# Fitting a nanobody to the Pam3 plug gp18 domain

How do you cover exposed aromatic and aliphatic side chains while accommodating the charged residues around them? That is the problem posed by this site on the cyanophage baseplate Pam3 plug gp18 domain-containing protein from Leptotrichiaceae. Burying nonpolar surface is generally favorable, but burying a charge without a partner is costly.

Target sequence: MRINLDKSLIPLKFTLRVLDENFQLHFKEHKMLINDDELNPIFKSRLYLDIYNEDNKLILKNEKLVYGVPVGLYLSRDKNNNTSTDFPNAYIFPFSNDGIEKEVNFDNLNNTVFIEFIERE

Starting nanobody (VHH): QVQLVESGGGLVQSGDSLRLSCTASGRTSSIILMGWYRQAPGKRRELVADILIGGYAAYADSVKGRFTISRDNTKDTVYLQMNSLKPEDTAVYYCNARLAGSSDSYWGKGTQVTVSS

Backbone model:
């Protein structure tokens, strides 16, 4: 399934329902200067995600969106048993229809790259 | 359309190993997730393991450390290596595939795994 968002509204809060829980996803864009030519600056767009649970607790902060990489991998693996239940029971990651790896940026979001989510169960 | 064909099931003894294979054919370029489910008689179908196209795998607690899922994207094939099999692993094992941008699931016909004590 896809997260259907209007990228023109970024930075944007989006409510995602995963199974029986609601989560708040905050999508952000950061532009980074990648050359040192002040007359002809070149910026690279990057996308980041915050996630809040139903209790408005921040459970994922400033995660970079990377092609084909589920967000929050380290939260589900490195935590002891008592805190892993806060994270959505789903894979959330950027992907393309043709399955070919692409840089994730503002320009290709909702054109060739989409935010997929797959509920687990 | 995607078609899934499982193989490698059979009858084995407790403690034995089996390797299941599932090959996808048809419109496979959009496959984003492949996995194995199992259904024992009188029980609901349950997830055993799944693997994203990027190689991230996850397992049911009951099979962690015994089963390994792997994927060969050049052949559109997923494998389930099942070690230290127990009688409670007896089930029909189904391959599943999910496509990018779709809520649809594609299922194989299943392969029987029977583990005798």
């Amino acid at each position: 399934m896809r997260i259907n968002l209007d990228k023109s509204l970024i930075p944007l809060k989006f409510t995602l329902r995963v199974l029986d829980e609601n989560f708040q996803l905050h999508f952000k864009e950061h532009k980074m200067l990648i050359n040192d030519d002040e007359l002809n600056p070149i910026f690279k767009s990057r996308l980041y995600l915050d996630i809040y649970n139903e209790d408005n607790k921040l459970i994922l902060k400033n995660e970079k969106l990377v092609y084909g990489v589920p967000v929050g991998l380290y939260l589900s693996r490195d935590k002891n048993n008592n805190t892993s239940t806060d994270f959505p029971n789903a894979y959330i990651f950027p992907f393309s229809n043709d399955g070919i790896e692409k840089e994730v940026n503002f320009d290709n979001l909702n054109n060739t790259v989409f935010i997929e989510f797959i509920e687990r169960e | 359309q995607v078609q899934l064909v499982e193989s490698g099931g059979g009858l084995v003894q407790s403690g034995d190993s089996l390797r299941l294979s599932c090959t996808a054919s048809g419109r496979t370029s959009s496959i984003i997730l492949m996995g194995w489910y199992r259904q024992a008689p009188g029980k609901r179908r349950e997830l055993v393991a799944d693997i994203l196209i990027g190689g991230y795998a996850a397992y049911a607690d009951s099979v962690k450390g015994r089963f390994t899922i792997s994927r060969d994207n050049t052949k559109d094939t997923v494998y389930l290596q099942m070690n230290s099999l127990k009688p409670e692993d007896t089930a029909v094992y189904y391959c599943n595939a999910r496509l990018a941008g779709s809520s649809d699931s594609y299922w194989g016909k299943g392969t029987q795994v029977t583990v005798s004590s």

All structures and effects here come from computational prediction, and none has been confirmed by experiment. Numbering is sequential along each chain and follows no antibody scheme. Each variant is made from and compared with the best design so far, called the template.

## The CDR loops over the target's strands

Think of Ala57 to Thr, in CDR2, as a neutral change for predicted binding. Alanine has no steady partner, and threonine only grazes target Tyr91. Elsewhere, binder Ala100 loses its packing on target Phe95 at no apparent cost. The template stays.

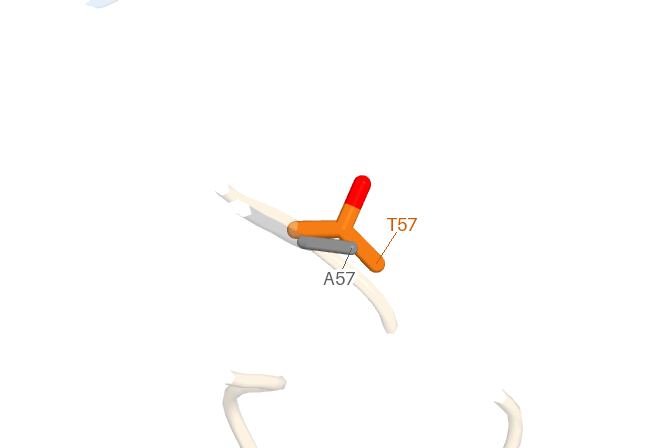
Ala57 to Thr, with the old side chain gray and the new one orange; target residues, blue in close-ups, are too distant to appear here. Only one of the repeated predictions is pictured each time, with dashes for its possible hydrogen bonds; a bond that most other predictions lack is treated as absent in the text.

For the variant with Arg98 to Leu and Ser103 to Asn, both in CDR3, the predicted affinity declines. The original residues rest on target Ile118 and Met1, respectively. The variant cannot be placed reliably on the target, so its contacts offer no explanation, and neither change is kept.

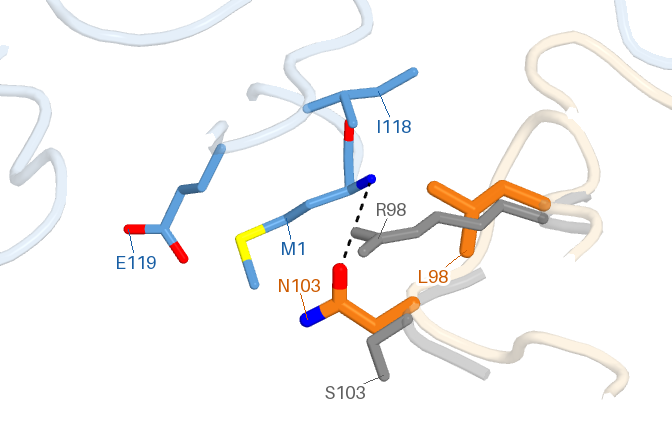
Arg98 to Leu and Ser103 to Asn, with target Met1, Ile118 and Glu119.

Spanning CDR1 and CDR3, Ser29 to Pro with Arg98 to Trp leaves predicted binding about as it is. Position 29 trades glancing contact with target Asp98 and Gly99 for a similar brush with Asn97. Tryptophan lies against target Ile118 as arginine does, suggesting that this contact needs no positive charge. Binder Ser30 gains a hydrogen bond to the target's Asp98 backbone, and binder Ile32 reaches Ile118, but the template is unchanged.

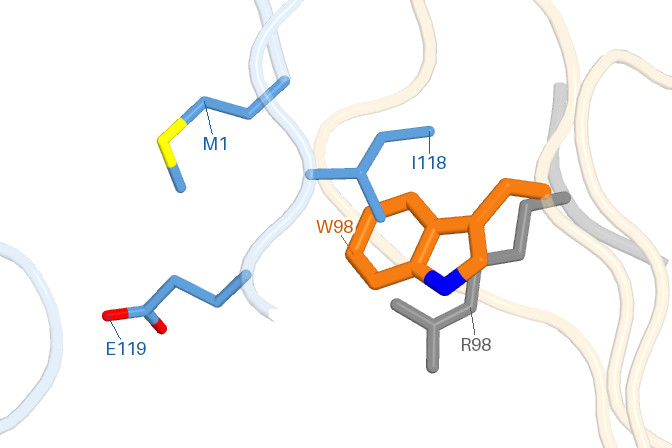
Arg98 to Trp, with target Met1, Ile118 and Glu119.

Think of Ser29 to Asp in CDR1 plus Ala58 to Tyr in CDR2 as an upgrade to predicted binding. Asp29 has no steady contact. Where Ala58 only skims target Tyr91 and Arg120, Tyr58 packs against Arg120 and hydrogen-bonds to Tyr91 through its own backbone. That makes tyrosine the likelier contributor, although this variant does not isolate it. Both changes enter the template.

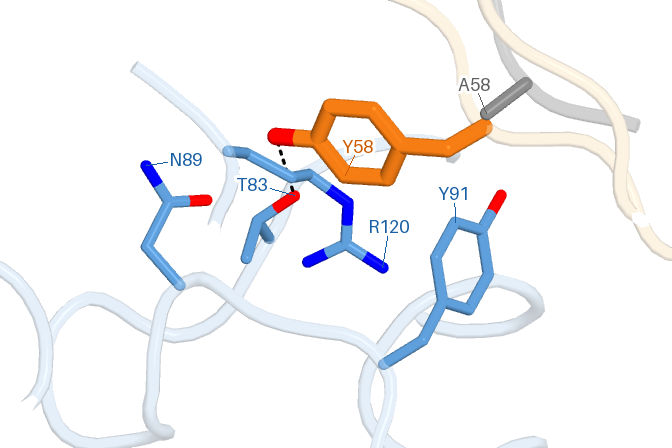
Ala58 to Tyr, with target Thr83, Asn89, Tyr91 and Arg120.

## Around target Pro70 and Tyr91

For the variant combining Tyr56 to Asp, Ala57 to Tyr and Arg98 to Phe, the predicted affinity falls sharply. In the template, Tyr56 covers target Val69, Pro70 and Leu73, Ala57 grazes target Tyr91, and Arg98 meets target Ile118 while forming a salt bridge with Glu121. No reliable complex emerges. Aspartate is plausibly a poor match for the nonpolar patch, but the effects cannot be separated, and all three changes are dropped.

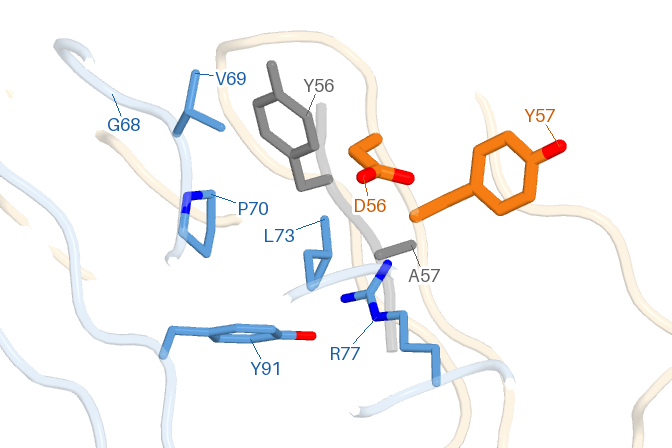
Tyr56 to Asp and Ala57 to Tyr, with target Val69, Pro70, Leu73 and Tyr91.

Within CDR2, Leu52 to Tyr greatly weakens predicted binding. Leucine nestles among target Pro70, Tyr91 and Phe93, whereas the tyrosine variant has no dependable placement. The space probably cannot take a longer, rigid ring with a polar tip. Leu52 stays.

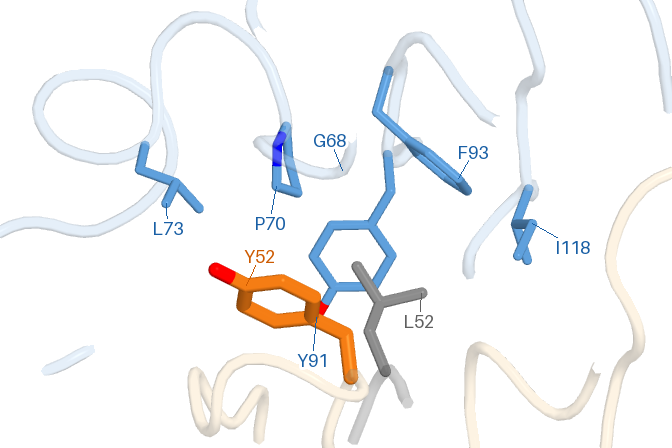
Leu52 to Tyr, with target Pro70, Tyr91 and Phe93 among its neighbors.

Think of Ile53 to Val with Tyr56 to Arg, both in CDR2, as a major downgrade to predicted binding. Valine shortens a side chain that rests on target Phe95, while arginine puts a flexible cation where a ring covers target Val69, Pro70 and Leu73. Either could hurt, and the modelled complex is too uncertain to tell which. Neither is carried forward.

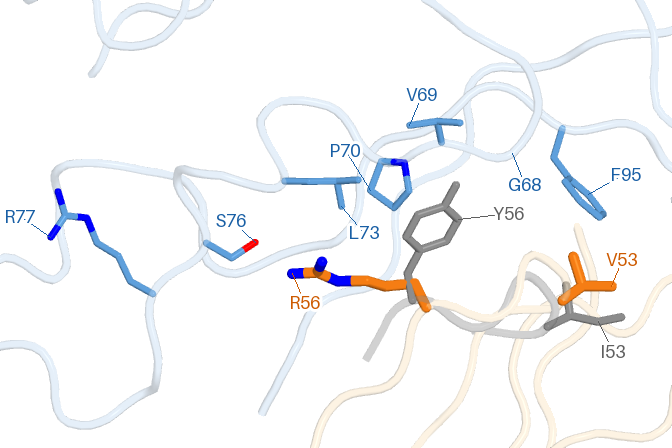
Ile53 to Val and Tyr56 to Arg, with target Val69, Pro70, Leu73 and Phe95.

For the Tyr58 to Ile variant, the computed affinity declines. The nanobody shifts, and isoleucine settles against target Leu73 and Tyr91, without tyrosine's Arg120 contact or backbone hydrogen bond. Binder Tyr37 now meets target Glu121 and binder Arg98 hydrogen-bonds to the target's Glu119 backbone, but binder Leu52 leaves Tyr91. Hydrophobicity alone seems insufficient at position 58, so the template keeps tyrosine.

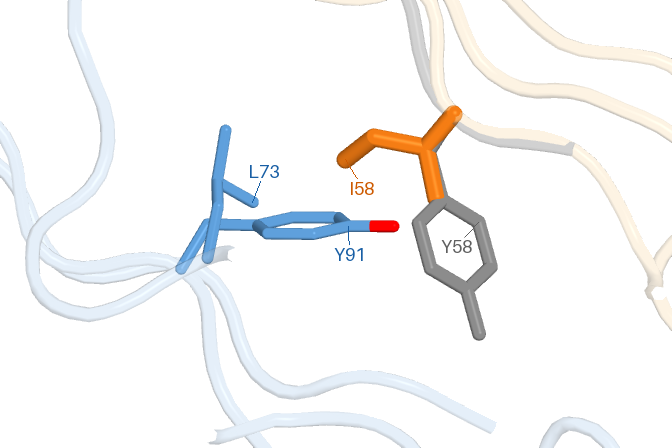
Tyr58 to Ile, with the old binder laid onto the new pose beside target Leu73 and Tyr91.

Across all three CDRs, Leu33 to Asp, Tyr58 to Gln and Arg98 to Asn together weaken predicted binding severely. In the template, Leu33 lies against target Tyr91 and Ile118, Tyr58 against target Arg120, and Arg98 against Ile118. The variant yields no trustworthy structure, though the replacements probably offer too little nonpolar surface for these partners. All are discarded.

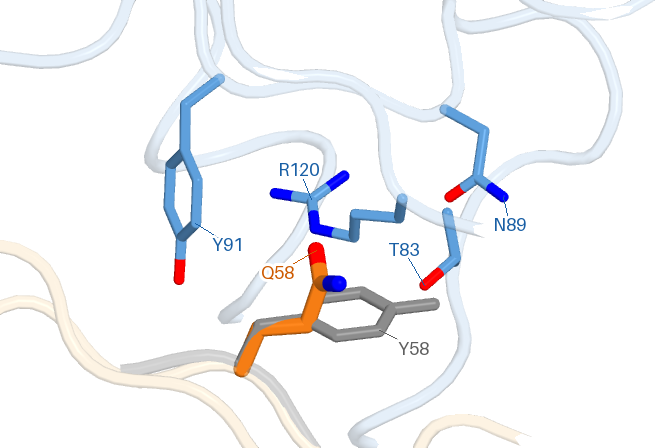
Tyr58 to Gln, with the variant laid onto the template's pose beside target Thr83, Asn89, Tyr91 and Arg120.

## CDR3 beside target Glu116 and Ile118

Think of Gly101 to Thr as a large downgrade to predicted binding. The glycine backbone hydrogen-bonds to target Glu116, and with threonine the nanobody cannot be positioned with confidence. A branched side chain may block that close approach or disfavor the loop's shape. Gly101 stays.

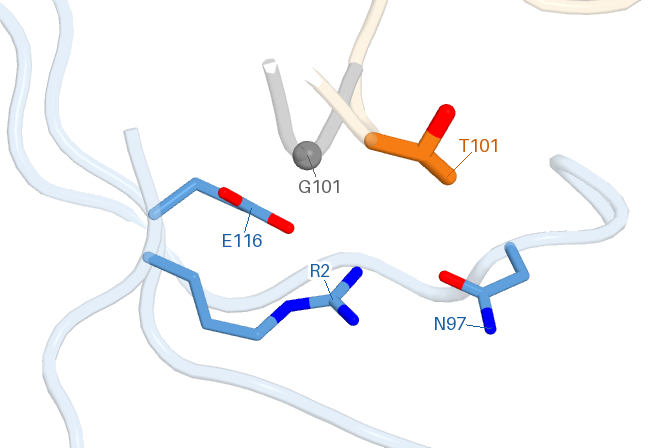
Gly101 to Thr, with target Arg2, Asn97 and Glu116.

For the variant with Ile53 to Pro in CDR2 and Arg98 to Lys in CDR3, the predicted affinity improves. Proline keeps the contact with target Phe95, and lysine keeps target Ile118 while giving up the salt bridge to Glu121. Binder Ile32 gains packing on target Glu116. Proline might stiffen CDR2 in a useful shape, but the contacts do not clearly explain the gain. Both changes join the template.

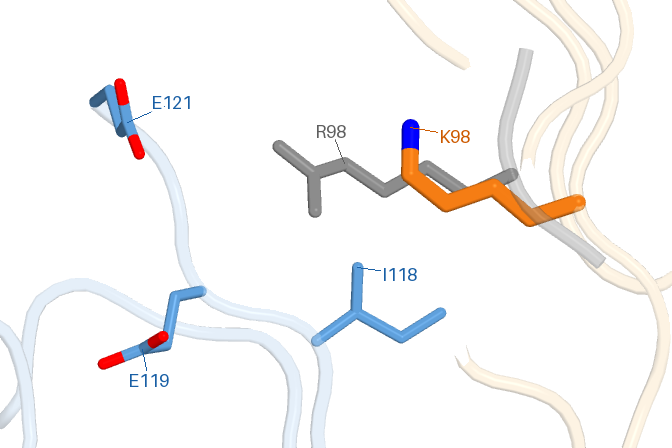
Arg98 to Lys, with target Ile118, Glu119 and Glu121.

## The tip of CDR2

At the turn of the loop, Gly54 to Lys in the binder strengthens predicted binding. Glycine has no steady partner, whereas lysine lies along target Gly68, hydrogen-bonds to the backbone of target Tyr67 and forms a salt bridge with target Glu101. Its length appears to bring a positive charge to acceptors that glycine cannot reach. Lys54 is carried forward.

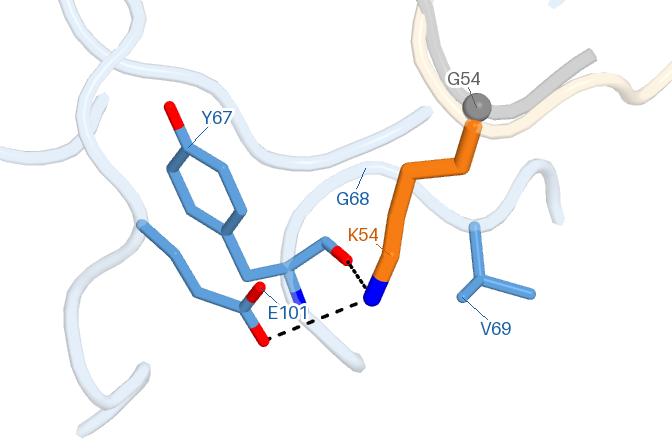
Gly54 to Lys, with target Tyr67, Gly68, Val69 and Glu101.

Think of Tyr56 to Gly as a steep downgrade to predicted binding. Packing across target Val69, Pro70 and Leu73 gives way to faint contact with Leu73 and Tyr91, and binder Lys54 loses its hydrogen bond to target Tyr67. The ring likely both covers the nonpolar patch and steadies its own loop. The template keeps Tyr56.

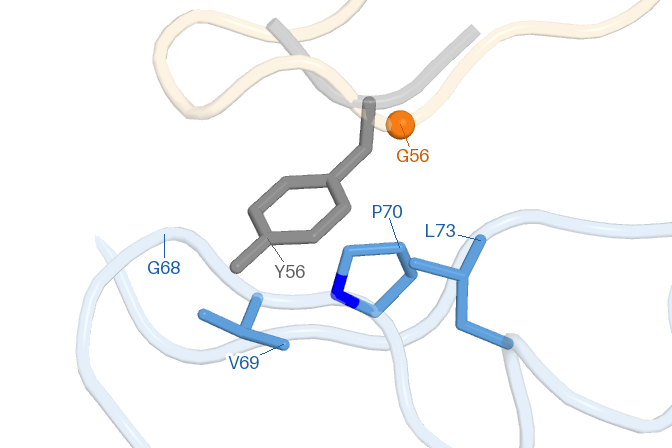
Tyr56 to Gly, with target Gly68, Val69, Pro70 and Leu73.

## CDR1 and CDR2 on the aromatic strand

For the CDR1 variant with Ile32 to His and Leu33 to Phe, the predicted affinity drops sharply. Histidine retains isoleucine's contacts with target Phe93, Phe95 and Glu116 and adds Ile118. Phenylalanine keeps target Ile118 but loses Tyr91. Binder Tyr58 and Ala100 also pick up target Arg77 and Phe95, respectively. These contacts do not explain the drop; burying a polar histidine or crowding the strand with rings might. Neither change is kept.

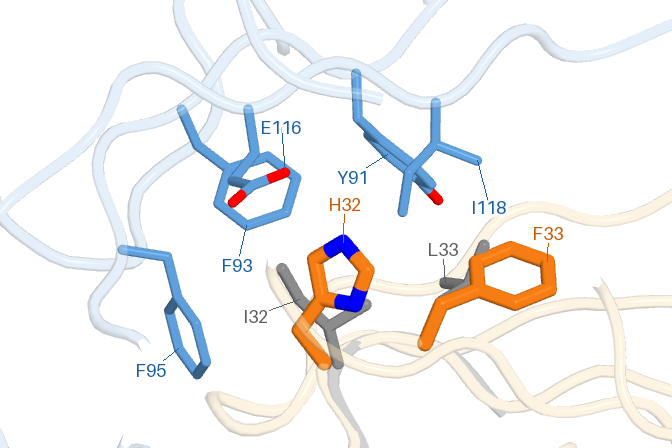
Ile32 to His and Leu33 to Phe, with target Tyr91, Phe93, Phe95, Glu116 and Ile118.

In CDR2, Asp50 to Glu with Pro53 to Leu greatly weakens predicted binding. Position 50 still packs against and hydrogen-bonds to target Tyr91, and position 53 still meets target Phe95, now joined by binder Ala100. Tyr91, however, loses its packing with binder Leu33 and its hydrogen bond to the binder's Tyr58 backbone. The longer side chains may disturb a close fit, but the cause is unclear. The template stays.

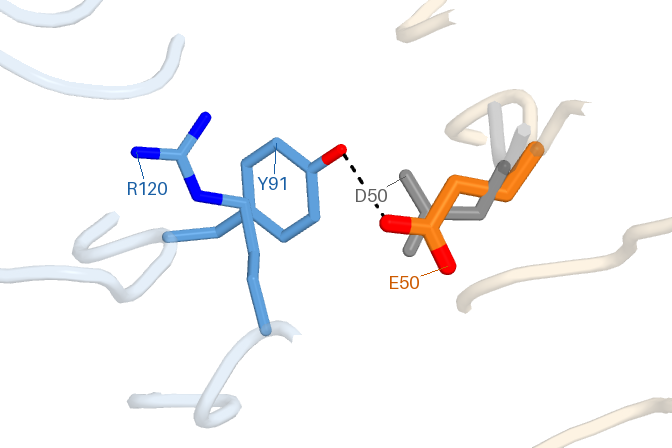
Asp50 to Glu, with target Tyr91 and Arg120.

Think of Leu33 to Ala, Ala57 to Thr and Asp104 to Glu, one in each CDR, as an upgrade to predicted binding. Ala33 leaves target Tyr91 and only grazes Ile118. Position 57 moves its light contact from target Arg77 and Tyr91 to Leu73, and position 104 has no steady partner before or after. Elsewhere, binder Pro53 gains target Phe93, while binder Tyr58 gains target Ser76 and Arg77 and loses its backbone hydrogen bond to Tyr91. A smaller residue 33 may let CDR2 settle differently, though no single change can be credited. All three are kept.

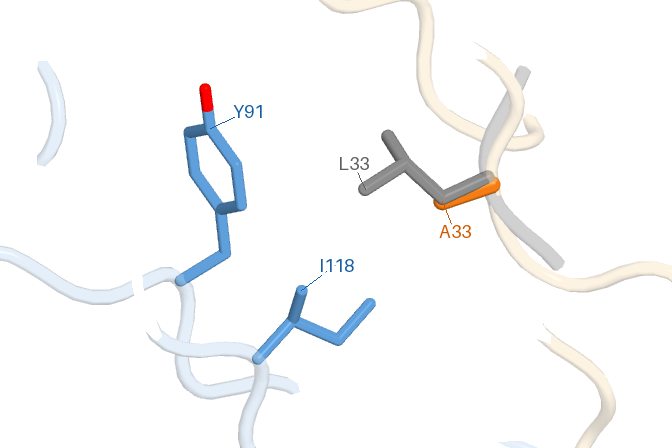
Leu33 to Ala, with target Tyr91 and Ile118.

## The whole interface

This last template is the best design overall, with a confidently modelled interface and far better predicted binding than the start. It carries Asp29, Ala33, Pro53, Lys54, Thr57, Tyr58, Lys98 and Glu104.

Final sequence: QVQLVESGGGLVQSGDSLRLSCTASGRTDSIIAMGWYRQAPGKRRELVADILPKGYTYYADSVKGRFTISRDNTKDTVYLQMNSLKPEDTAVYYCNAKLAGSSESYWGKGTQVTVSS

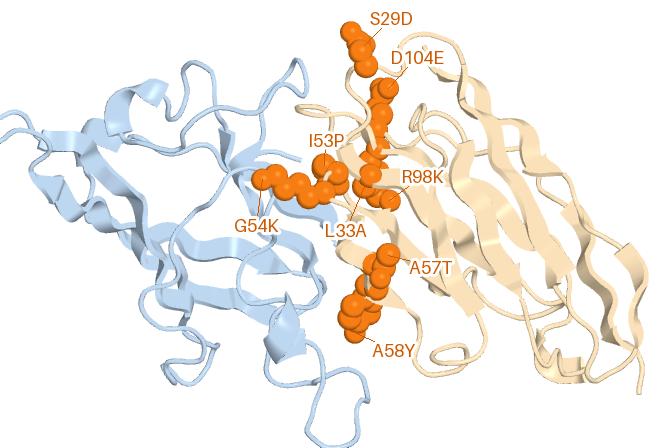
The final complex, with the target pale blue, the binder pale orange and side chains that differ from the start as orange spheres.

The predictions favor a closely fitted nonpolar center, supplied mostly by CDR2. Binder Ile32, Leu52 and Pro53 cover the target's Tyr91, Phe93 and Phe95 with compact side chains, and binder Asp50 hydrogen-bonds to Tyr91. Tyrosine is favored at position 56, over target Val69, Pro70 and Leu73, and at 58, where it finally packs among target Ser76, Arg77, Tyr91 and Arg120 and hydrogen-bonds to Thr83 and the Ser76 backbone.

Around that center, they favor a long cation at binder position 54 for target Glu101, and glycine at binder position 101 for target Glu116. Binder Lys98 covers target Ile118 without needing a salt bridge. The framework's Asp61 pairs with target Arg77, although no variant tests it.

The predictions argue against a large ring at binder position 52, removing the rings at 56 or 58, and a branched side chain at 101. Less certainly, since these come only in combinations, they disfavor rings at 32 and 33, aspartate at 33, and glutamate at 50 alongside leucine at 53.